Scientist: The target is a Ner winged helix-turn-helix DNA-binding domain-containing protein from Rhodospirillales.

Target sequence: MDEASSPRQEDETTADWHPADVLAALKKRGLTLAGLSTSNGYHSTAAGKALKRQWPALERLIAEAIGRKPAEIWPSRYRAMPNASQPEYSDDRSA

Starting nanobody, numbered sequentially along the chain: EVQLVESGGGLVQAGGSLRLSCVASGITLSLNFMAWYRQPPGNERDWVATIYYNYINYADSVKGRFTVSRDNAKNTLYLQMNSLEPEDTATYYCWDMRRDIWGQGTLVTVSS

This is the structural model for those sequences.
């Protein structure tokens, strides 16, 4: 009986968004995964792949489109990174 | 900060055309993430169109009749409305989705 009642709830508050919830948030804003991808010079499948596997550049685009930070949508991808620094060449200061 | 002001609304006969403008004032980098919504009298706001960089999407009810465009040099988003119908009567709002800023709206009334 080693599980405290608190740890389960904390794990749930740090859970990644379900991909369906990401899609719903985009749809409410009139966006599709393909439209988001191609508008930024990626293949139409790129944003969909970012829902399945870590892809920081696409994660930032999806999060921006939803009005959230990437770490809010995918806590597991950003929570335990020993080095959370972004690639030096990808700084977008205008946004 | 950025403020949005819609204009170009008014009374128009069914079948007519109207062009709405949404002027962004203040410092803006670009109008790359914008939307049009409308609120018919006594109803909720309905999505009309979204522009995201080169991606443009329309609600089925307006597709083929409405066109979104922008002029970044003028910081202006446009909504060209053709073949207007009485059910298009609403207050039209622009929305800066990146900054979550709404305009105050412009009323369009389409008479039969």
């Amino acid at each position: 009986m080693d599980e405290a009642s608190s740890p389960r709830q904390e794990d749930e508050t740090t859970a990644d968004w379900h991909p369906a919830d990401v899609l719903a948030a985009l749809k409410k804003r009139g966006l599709t995964l393909a439209g988001l991808s191609t508008s930024n010079g990626y293949h139409s499948t790129a944003a969909g792949k970012a829902l399945k596997r870590q892809w920081p550049a696409l994660e930032r685009l999806i999060a921006e489109a939803i009005g959230r930070k990437p770490a809010e949508i995918w806590p597991s991808r950003y929570r335990a990174m020993p080095n959370a620094s972004q690639p030096e060449y990808s700084d977008d200061r205008s946004a | 900060e950025v403020q949005l002001v819609e204009s170009g609304g008014g009374l128009v006969q069914a079948g007519g055309s109207l062009r709405l403008s949404c002027v962004a004032s203040g410092i803006t980098l670009s109008l790359n993430f914008m939307a049009w919504y409308r609120q018919p009298p006594g109803n909720e706001r309905d999505w009309v169109a979204t522009i995201y960089y080169n991606y443009i999407n329309y609600a089925d009810s307006v597709k083929g009749r409405f066109t979104v465009s922008r002029d970044n040099a003028k910081n202006t988003l446009y909504l060209q409305m053709n073949s207007l119908e009485p059910e298009d009567t609403a207050t039209y709002y622009c929305w800066d989705m990146r900054r979550d800023i709404w305009g105050q709206g412009t009323l369009v009334t389409v008479s039969s």

Colleague: The structures are models, and every effect on binding comes from a computational assessment of the interface rather than from an experiment.

Scientist: What does N54D/Y55F do in the binder's CDR2?

Colleague: Asn54 has no stable target contact, while Tyr55 rests against the target's Leu31 and Gly35. Predicted affinity is higher, so this variant becomes the reference, the design on which further mutations are made and judged. Asp54 hydrogen-bonds to target Ser39, and Phe55 keeps the old packing while adding Thr32. Either the new bond or the more hydrophobic ring could be responsible.

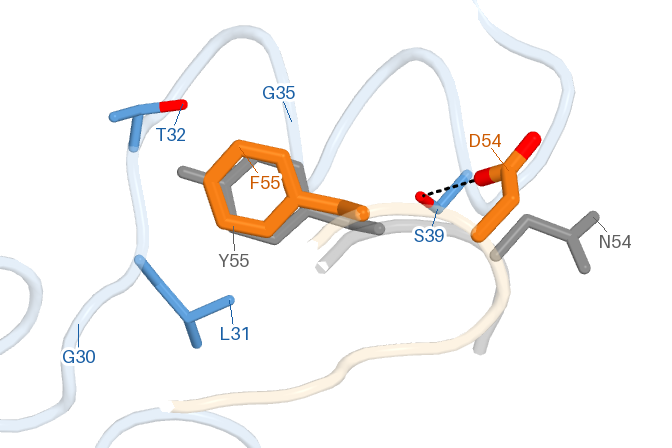
N54D/Y55F is shown near target Leu31, Thr32, Gly35 and Ser39, with old side chains gray, new ones orange and target residues blue. The close-ups each come from a single predicted structure, whose polar contacts are dashed; some don't hold up in repeat predictions, and the text doesn't count them.

Scientist: And F33Y/Y52M?

Colleague: Phe33, in CDR1, lies against target Leu31 and Ala65. Tyr52, in CDR2, touches the target's Leu31, Leu36 and Ser39 and hydrogen-bonds to Asn40. Computed binding goes down sharply, and the variant cannot be placed reliably on the target. Methionine lacks the ring and hydroxyl, while Tyr33 may push a polar group into a hydrophobic patch.

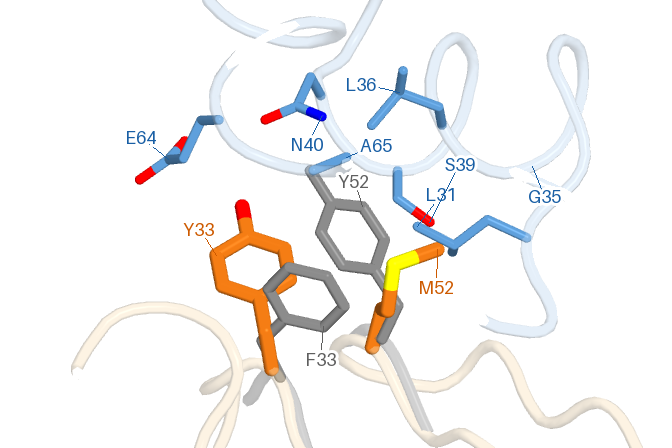
F33Y/Y52M is overlaid on the reference pose beside target Leu31, Leu36, Asn40 and Ala65.

Scientist: How does F55W/R98M fare?

Colleague: Phe55 covers target Leu31, Thr32 and Gly35, and Arg98 in CDR3 forms a salt bridge with target Glu64. The pair is expected to hurt badly, and no dependable binding pose emerges. Tryptophan may be too bulky, and methionine cannot supply the positive charge, but their effects are not separated here.

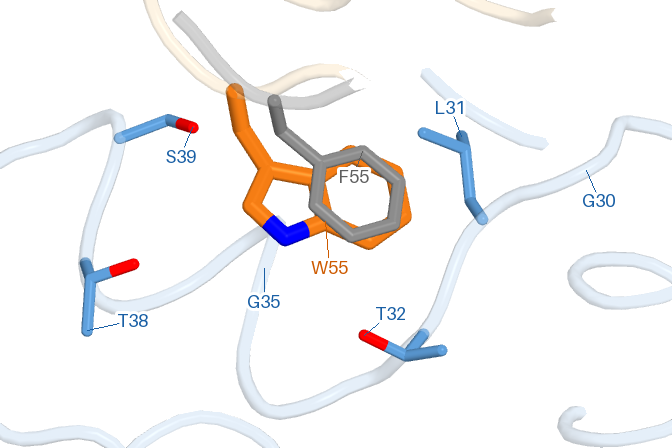
F55W appears with target Leu31, Thr32, Gly35 and Thr38.

Scientist: What about F33Q/Y52T?

Colleague: This replaces two binder rings that share target Leu31, with Phe33 also reaching Ala65 and Tyr52 bonding to Asn40. Predicted affinity is far lower, and the binder's position is uncertain. Smaller polar side chains probably cover the hydrophobic surface around Leu31 poorly.

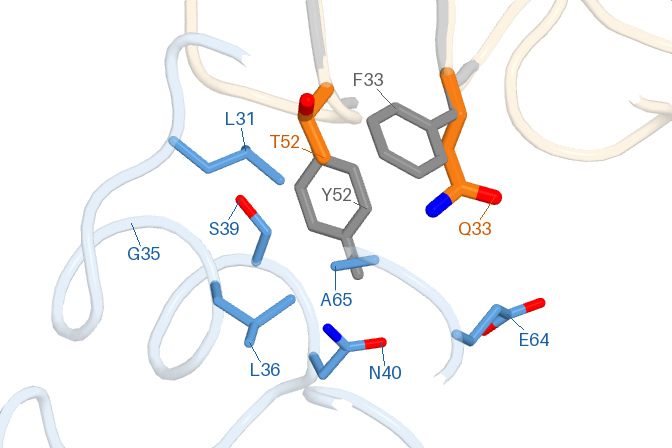
F33Q/Y52T is laid onto the reference pose near target Leu31, Leu36, Asn40 and Ala65.

Scientist: What happens with M97Q in CDR3?

Colleague: Met97 lies against target Arg29. In this reference, the mutation is expected to reduce affinity greatly. The model gives no trustworthy contacts for glutamine. It may give up methionine's packing without finding a polar partner in this particular sequence.

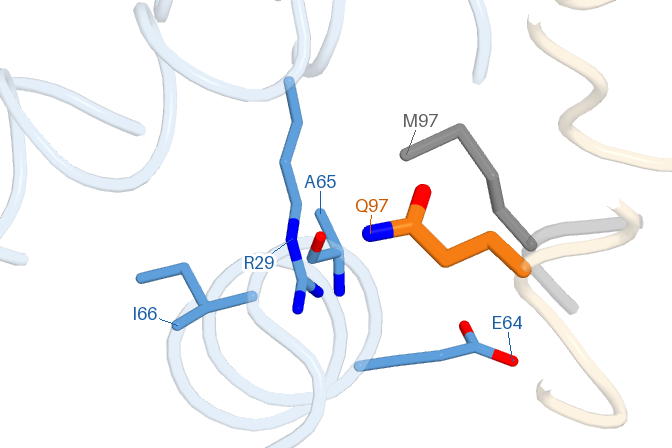
M97Q is superimposed on the reference pose by target Arg29, Glu64, Ala65 and Ile66.

Scientist: And R98F next door?

Colleague: Arg98 pairs with the negative charge of Glu64, on a target helix. With phenylalanine, computed binding goes down a long way and the pose is unresolved. A neutral ring cannot make a salt bridge, so this single mutation suggests that the charge pairing matters to the reference.

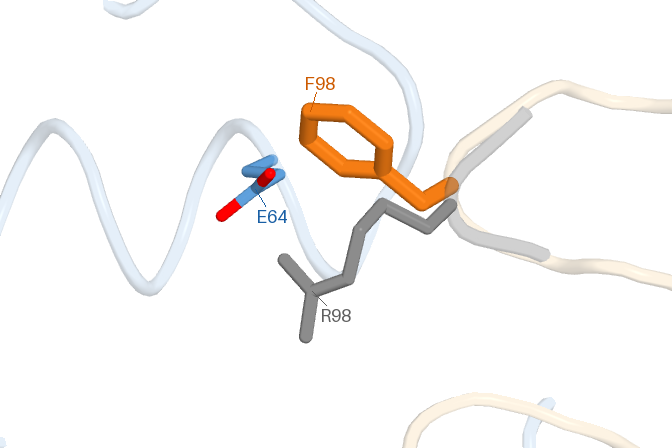
R98F is overlaid on the reference pose next to target Glu64.

Scientist: What comes of F33R/Y52W?

Colleague: Phe33 meets target Leu31 and Ala65, and Tyr52 spans Leu31, Leu36, Ser39 and Asn40. These mutations are expected to hurt severely, leaving no convincing placement. Arginine would bring charge to a nonpolar patch, while tryptophan is larger than tyrosine and lacks its hydroxyl. Either could spoil the fit.

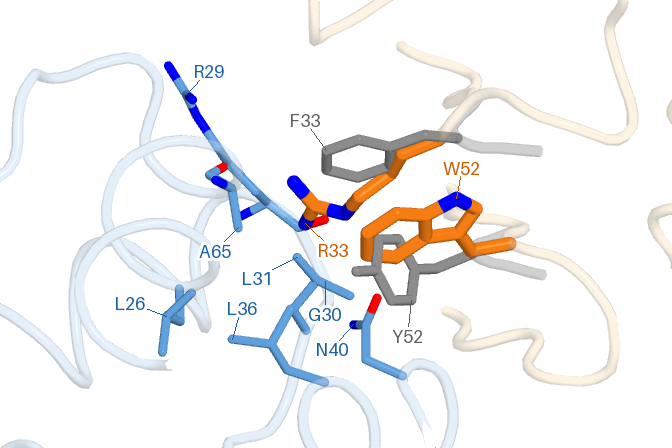
F33R/Y52W is laid onto the reference pose among target Arg29, Leu31, Leu36, Asn40 and Ala65.

Scientist: How about F55N alone?

Colleague: The binder's Phe55 sits over target Leu31, Thr32 and Gly35. Predicted affinity is much lower with asparagine, whose contacts cannot be assigned. Because glycine has no side chain, Gly35 leaves a flat spot on the helix, which a ring probably covers better than a short amide.

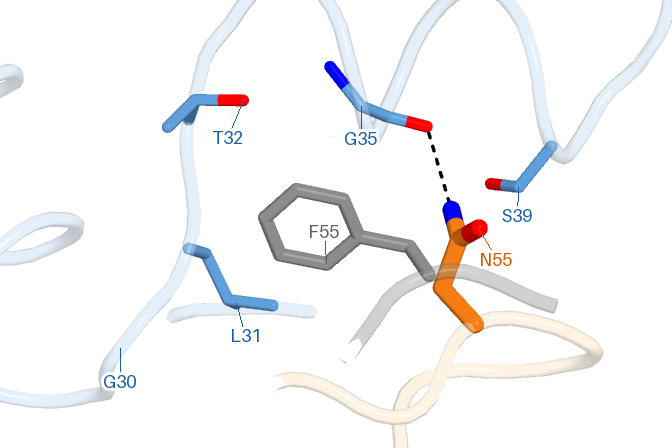
F55N is shown beside target Leu31, Thr32 and Gly35.

Scientist: What does D54W/R98S give?

Colleague: Asp54 hydrogen-bonds to target Ser39, and Arg98 bridges to target Glu64. Computed binding goes down steeply, with no well-defined complex. Both polar links are probably lost, since tryptophan has no carboxylate and serine is short and uncharged, though neither mutation can be singled out.

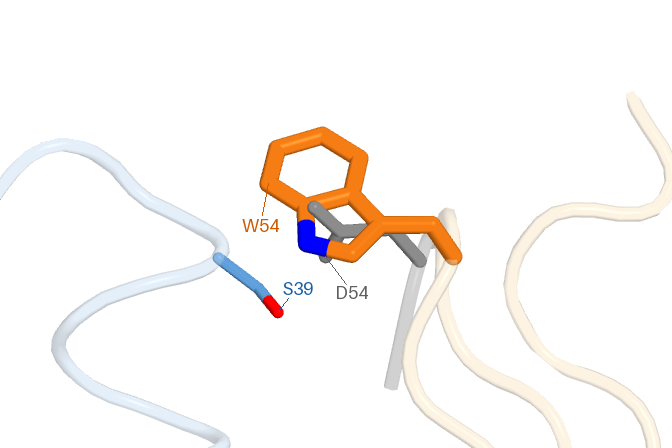
D54W is superimposed on the reference pose near target Ser39.

Scientist: And Y53R/I56L, both in CDR2?

Colleague: Tyr53 leans on target Ser39, whereas Ile56 has no consistent target contact. The pair is expected to enhance affinity and joins N54D/Y55F in the reference. Arg53 still touches Ser39 and also hydrogen-bonds to its backbone, and the binder's Trp95 gains packing against target Arg29. Leu56 makes no lasting contact. Arginine's long reach and hydrogen-bond donors plausibly suit this spot, but an indirect contribution from Leu56 is possible.

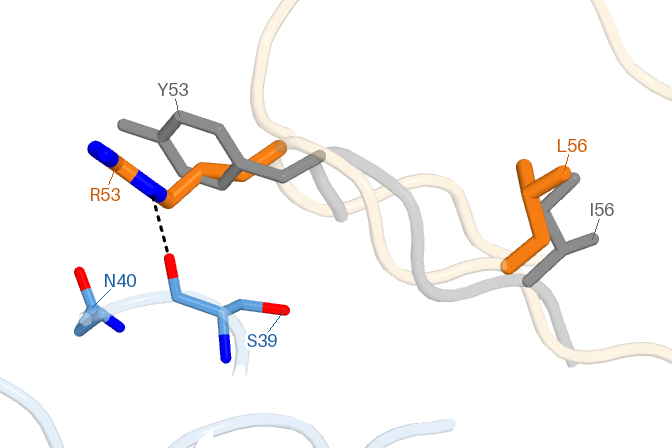
Y53R/I56L appears with target Ser39 and Asn40.

Scientist: What is the effect of D54H?

Colleague: In this reference, Asp54 only grazes target Ser39. Predicted affinity is lower with histidine, so aspartate stays. His54 is just as marginal a contact, but neighboring Arg53 loses its bond to the Ser39 backbone and picks up packing against target Asn40. The cost may therefore arise through the positioning of Arg53.

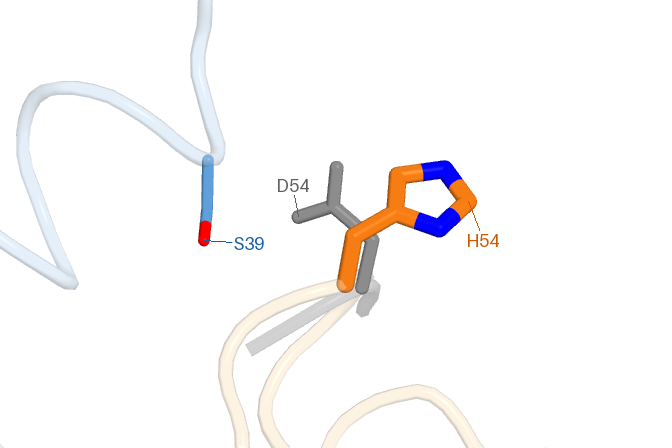
D54H is shown next to target Ser39.

Scientist: How does N57L turn out?

Colleague: Asn57, in CDR2, hydrogen-bonds to the backbone of Gly30 in a target loop. Leucine is expected to reduce affinity drastically, and the binding geometry becomes unreliable. It is similar in size, but its side chain cannot hydrogen-bond, which suggests that the amide helps anchor the binder.

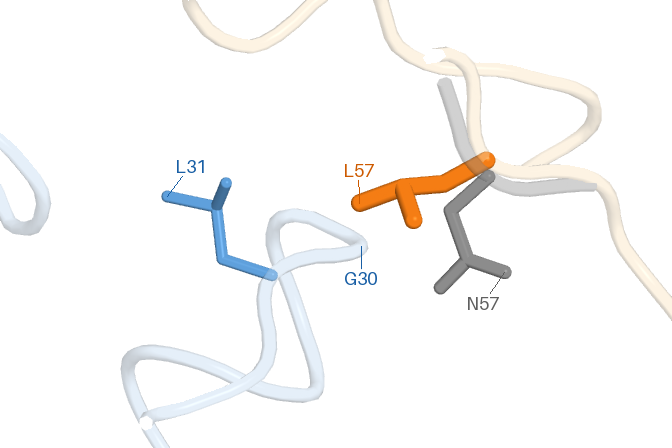
N57L is overlaid on the reference pose beside target Gly30 and Leu31.

Scientist: What about M97Q on the current reference?

Colleague: Met97 again starts against target Arg29. This time computed binding goes up, and Gln97 is carried forward. It hydrogen-bonds to the backbone of target Glu64. The binder's Phe33, Arg53 and Phe55 pick up packing with target Arg29, Asn40 and Thr32, respectively, while Arg53's backbone bond to Ser39 and Arg98's salt bridge drop out.

Only Y53R/I56L distinguishes this from the earlier M97Q variant. Perhaps that pair seats the binder so that glutamine can reach a partner. The predicted effect of one mutation can thus reverse with the surrounding sequence.

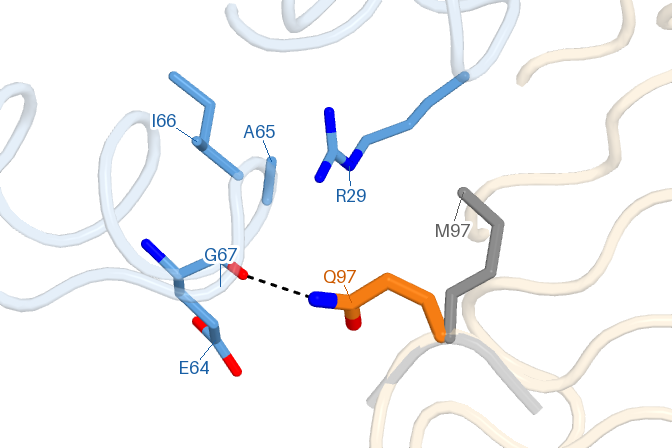
M97Q is shown with target Arg29, Glu64, Ala65, Ile66 and Gly67.

Scientist: What does L29V/D100E do?

Colleague: Neither the binder's Leu29, in CDR1, nor its Asp100, in CDR3, has a persistent target contact. Predicted affinity is far lower, with no credible pose. Both substitutions are conservative, and the contacts do not explain the loss.

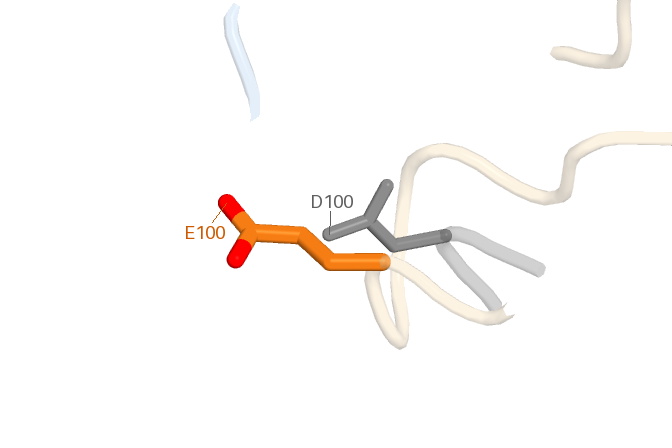
D100E is shown with no target residue close enough to draw.

Scientist: And L29V/R99N?

Colleague: Like Leu29, the binder's Arg99 in CDR3 has no regular partner on the target. This variant is expected to hurt greatly, and its placement is unclear. The shared L29V might disturb the shape of CDR1, but neither variant isolates it.

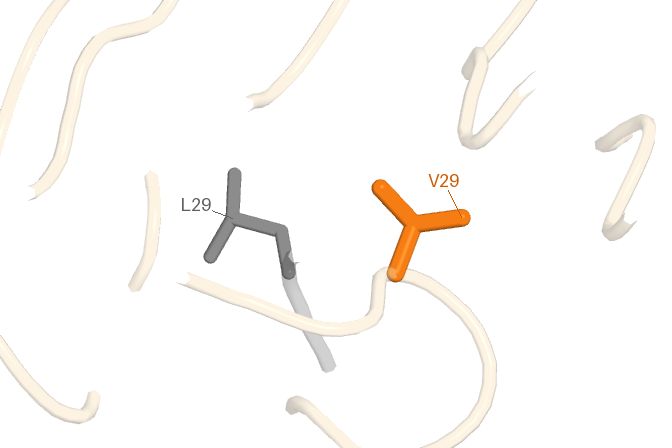
L29V is laid onto the reference pose, with no target residue in drawing range.

Scientist: How about the combination R99N/D100E?

Colleague: Both residues follow Arg98 in CDR3 without steadily engaging the target. Computed binding goes down heavily, again without a settled pose, so a large loss can occur without L29V. These positions may support the loop's shape, although the contacts offer no explanation.

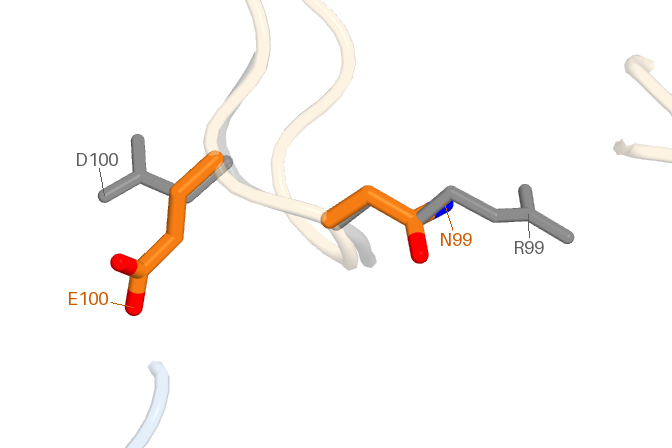
R99N/D100E is overlaid on the reference pose, with no target residue near enough to show.

Scientist: What happens with Y52N/F55V?

Colleague: Tyr52 contacts target Leu31, Leu36 and Ser39 and bonds to Asn40, while Phe55 covers Leu31, Thr32 and Gly35. The mutations are expected to reduce affinity strongly, and no new contacts can be trusted. Two short side chains probably cannot fill the space these rings occupy along the target's loop and helix.

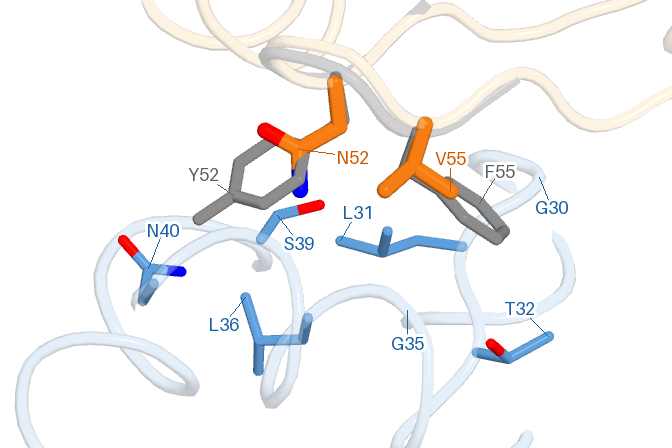
Y52N/F55V is superimposed on the reference pose near target Leu31, Gly35, Leu36 and Asn40.

Scientist: And N32P in CDR1?

Colleague: The binder's Asn32 makes no sustained target contact. Proline is expected to help, and it enters the reference. Pro32 has no steady contact either, but Gln97 gains packing against target Ala65. Proline restricts the backbone, so it may act indirectly by stabilizing the loop beside the binder's Phe33.

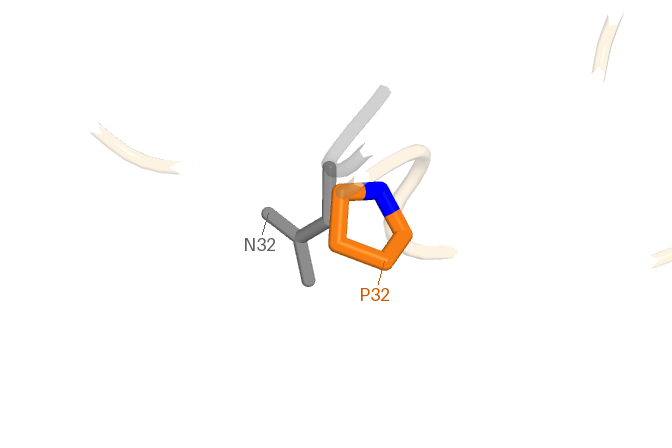
N32P is shown with no target residue close enough to include.

Scientist: What does Y52W/Q97Y give?

Colleague: Tyr52 has its packing around target Leu31 and its bond to Asn40. Gln97 hydrogen-bonds to the backbone of target Glu64 and Ala65 and rests against Ala65. Predicted affinity is much lower, and the complex is poorly defined. The larger rings could crowd either site and disrupt those hydrogen bonds.

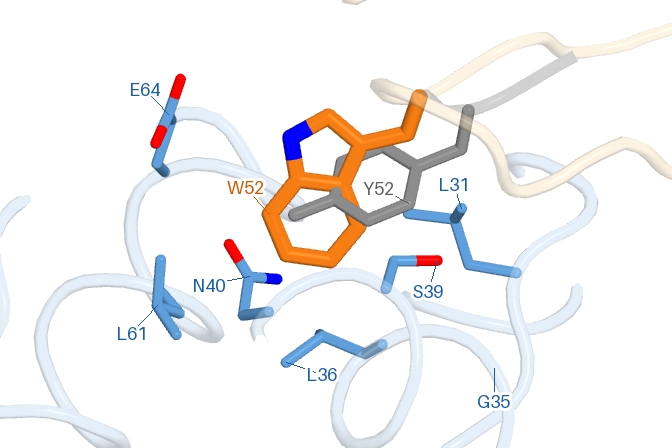
Y52W appears among target Leu31, Leu36, Ser39, Asn40 and Leu61.

Scientist: Which design is best overall?

Colleague: The one carrying N32P/Y53R/N54D/Y55F/I56L/M97Q. Its predicted affinity is far higher than the starting nanobody's, and its interface is modelled with confidence. That model includes both the Asp54 bond to target Ser39 and the Arg98 salt bridge to target Glu64.

Final sequence: EVQLVESGGGLVQAGGSLRLSCVASGITLSLPFMAWYRQPPGNERDWVATIYRDFLNYADSVKGRFTVSRDNAKNTLYLQMNSLEPEDTATYYCWDQRRDIWGQGTLVTVSS

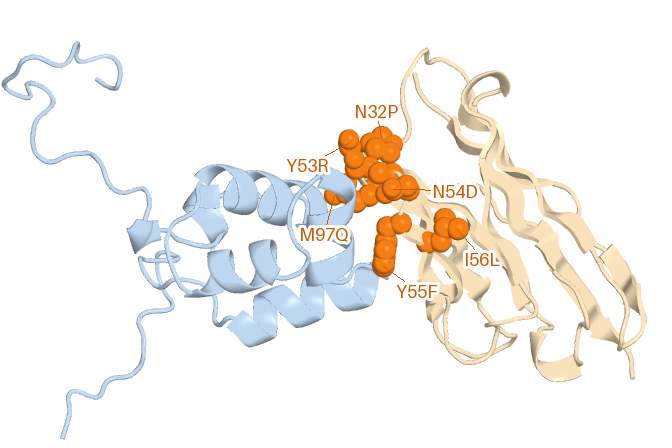
The whole final complex is shown with the target pale blue, the binder pale orange and side chains that differ from the start as orange spheres.

Scientist: So what does this target want from a binder?

Colleague: The predictions favor aromatic cover around target Leu31, supplied by the binder's Phe33, Tyr52 and Phe55, with Tyr52 also bonding to Asn40. The evidence is most direct for Phe55, since the other two change only in double mutants.

They also favor hydrogen bonds to the target's backbone. The binder's Tyr37, Thr50 and Asn57 engage Lys28, Arg29 and Gly30, respectively, with Trp47 and Trp95 packing alongside, though only Asn57 is probed by mutation. Near target Ser39, the preferred binder residues are Arg53 and Asp54. Near target Glu64 and Ala65, they are positively charged Arg98 and, once Y53R/I56L is present, the amide of Gln97. Proline is favored at binder position 32.

The predictions argue against replacing the central rings with small or polar residues, putting tryptophan at 52 or 55 in the combinations seen here, or removing the amide at 57 or the charge at 98. They also discourage paired changes among the binder's Leu29, Arg99 and Asp100, even though these have no steady contact with the target.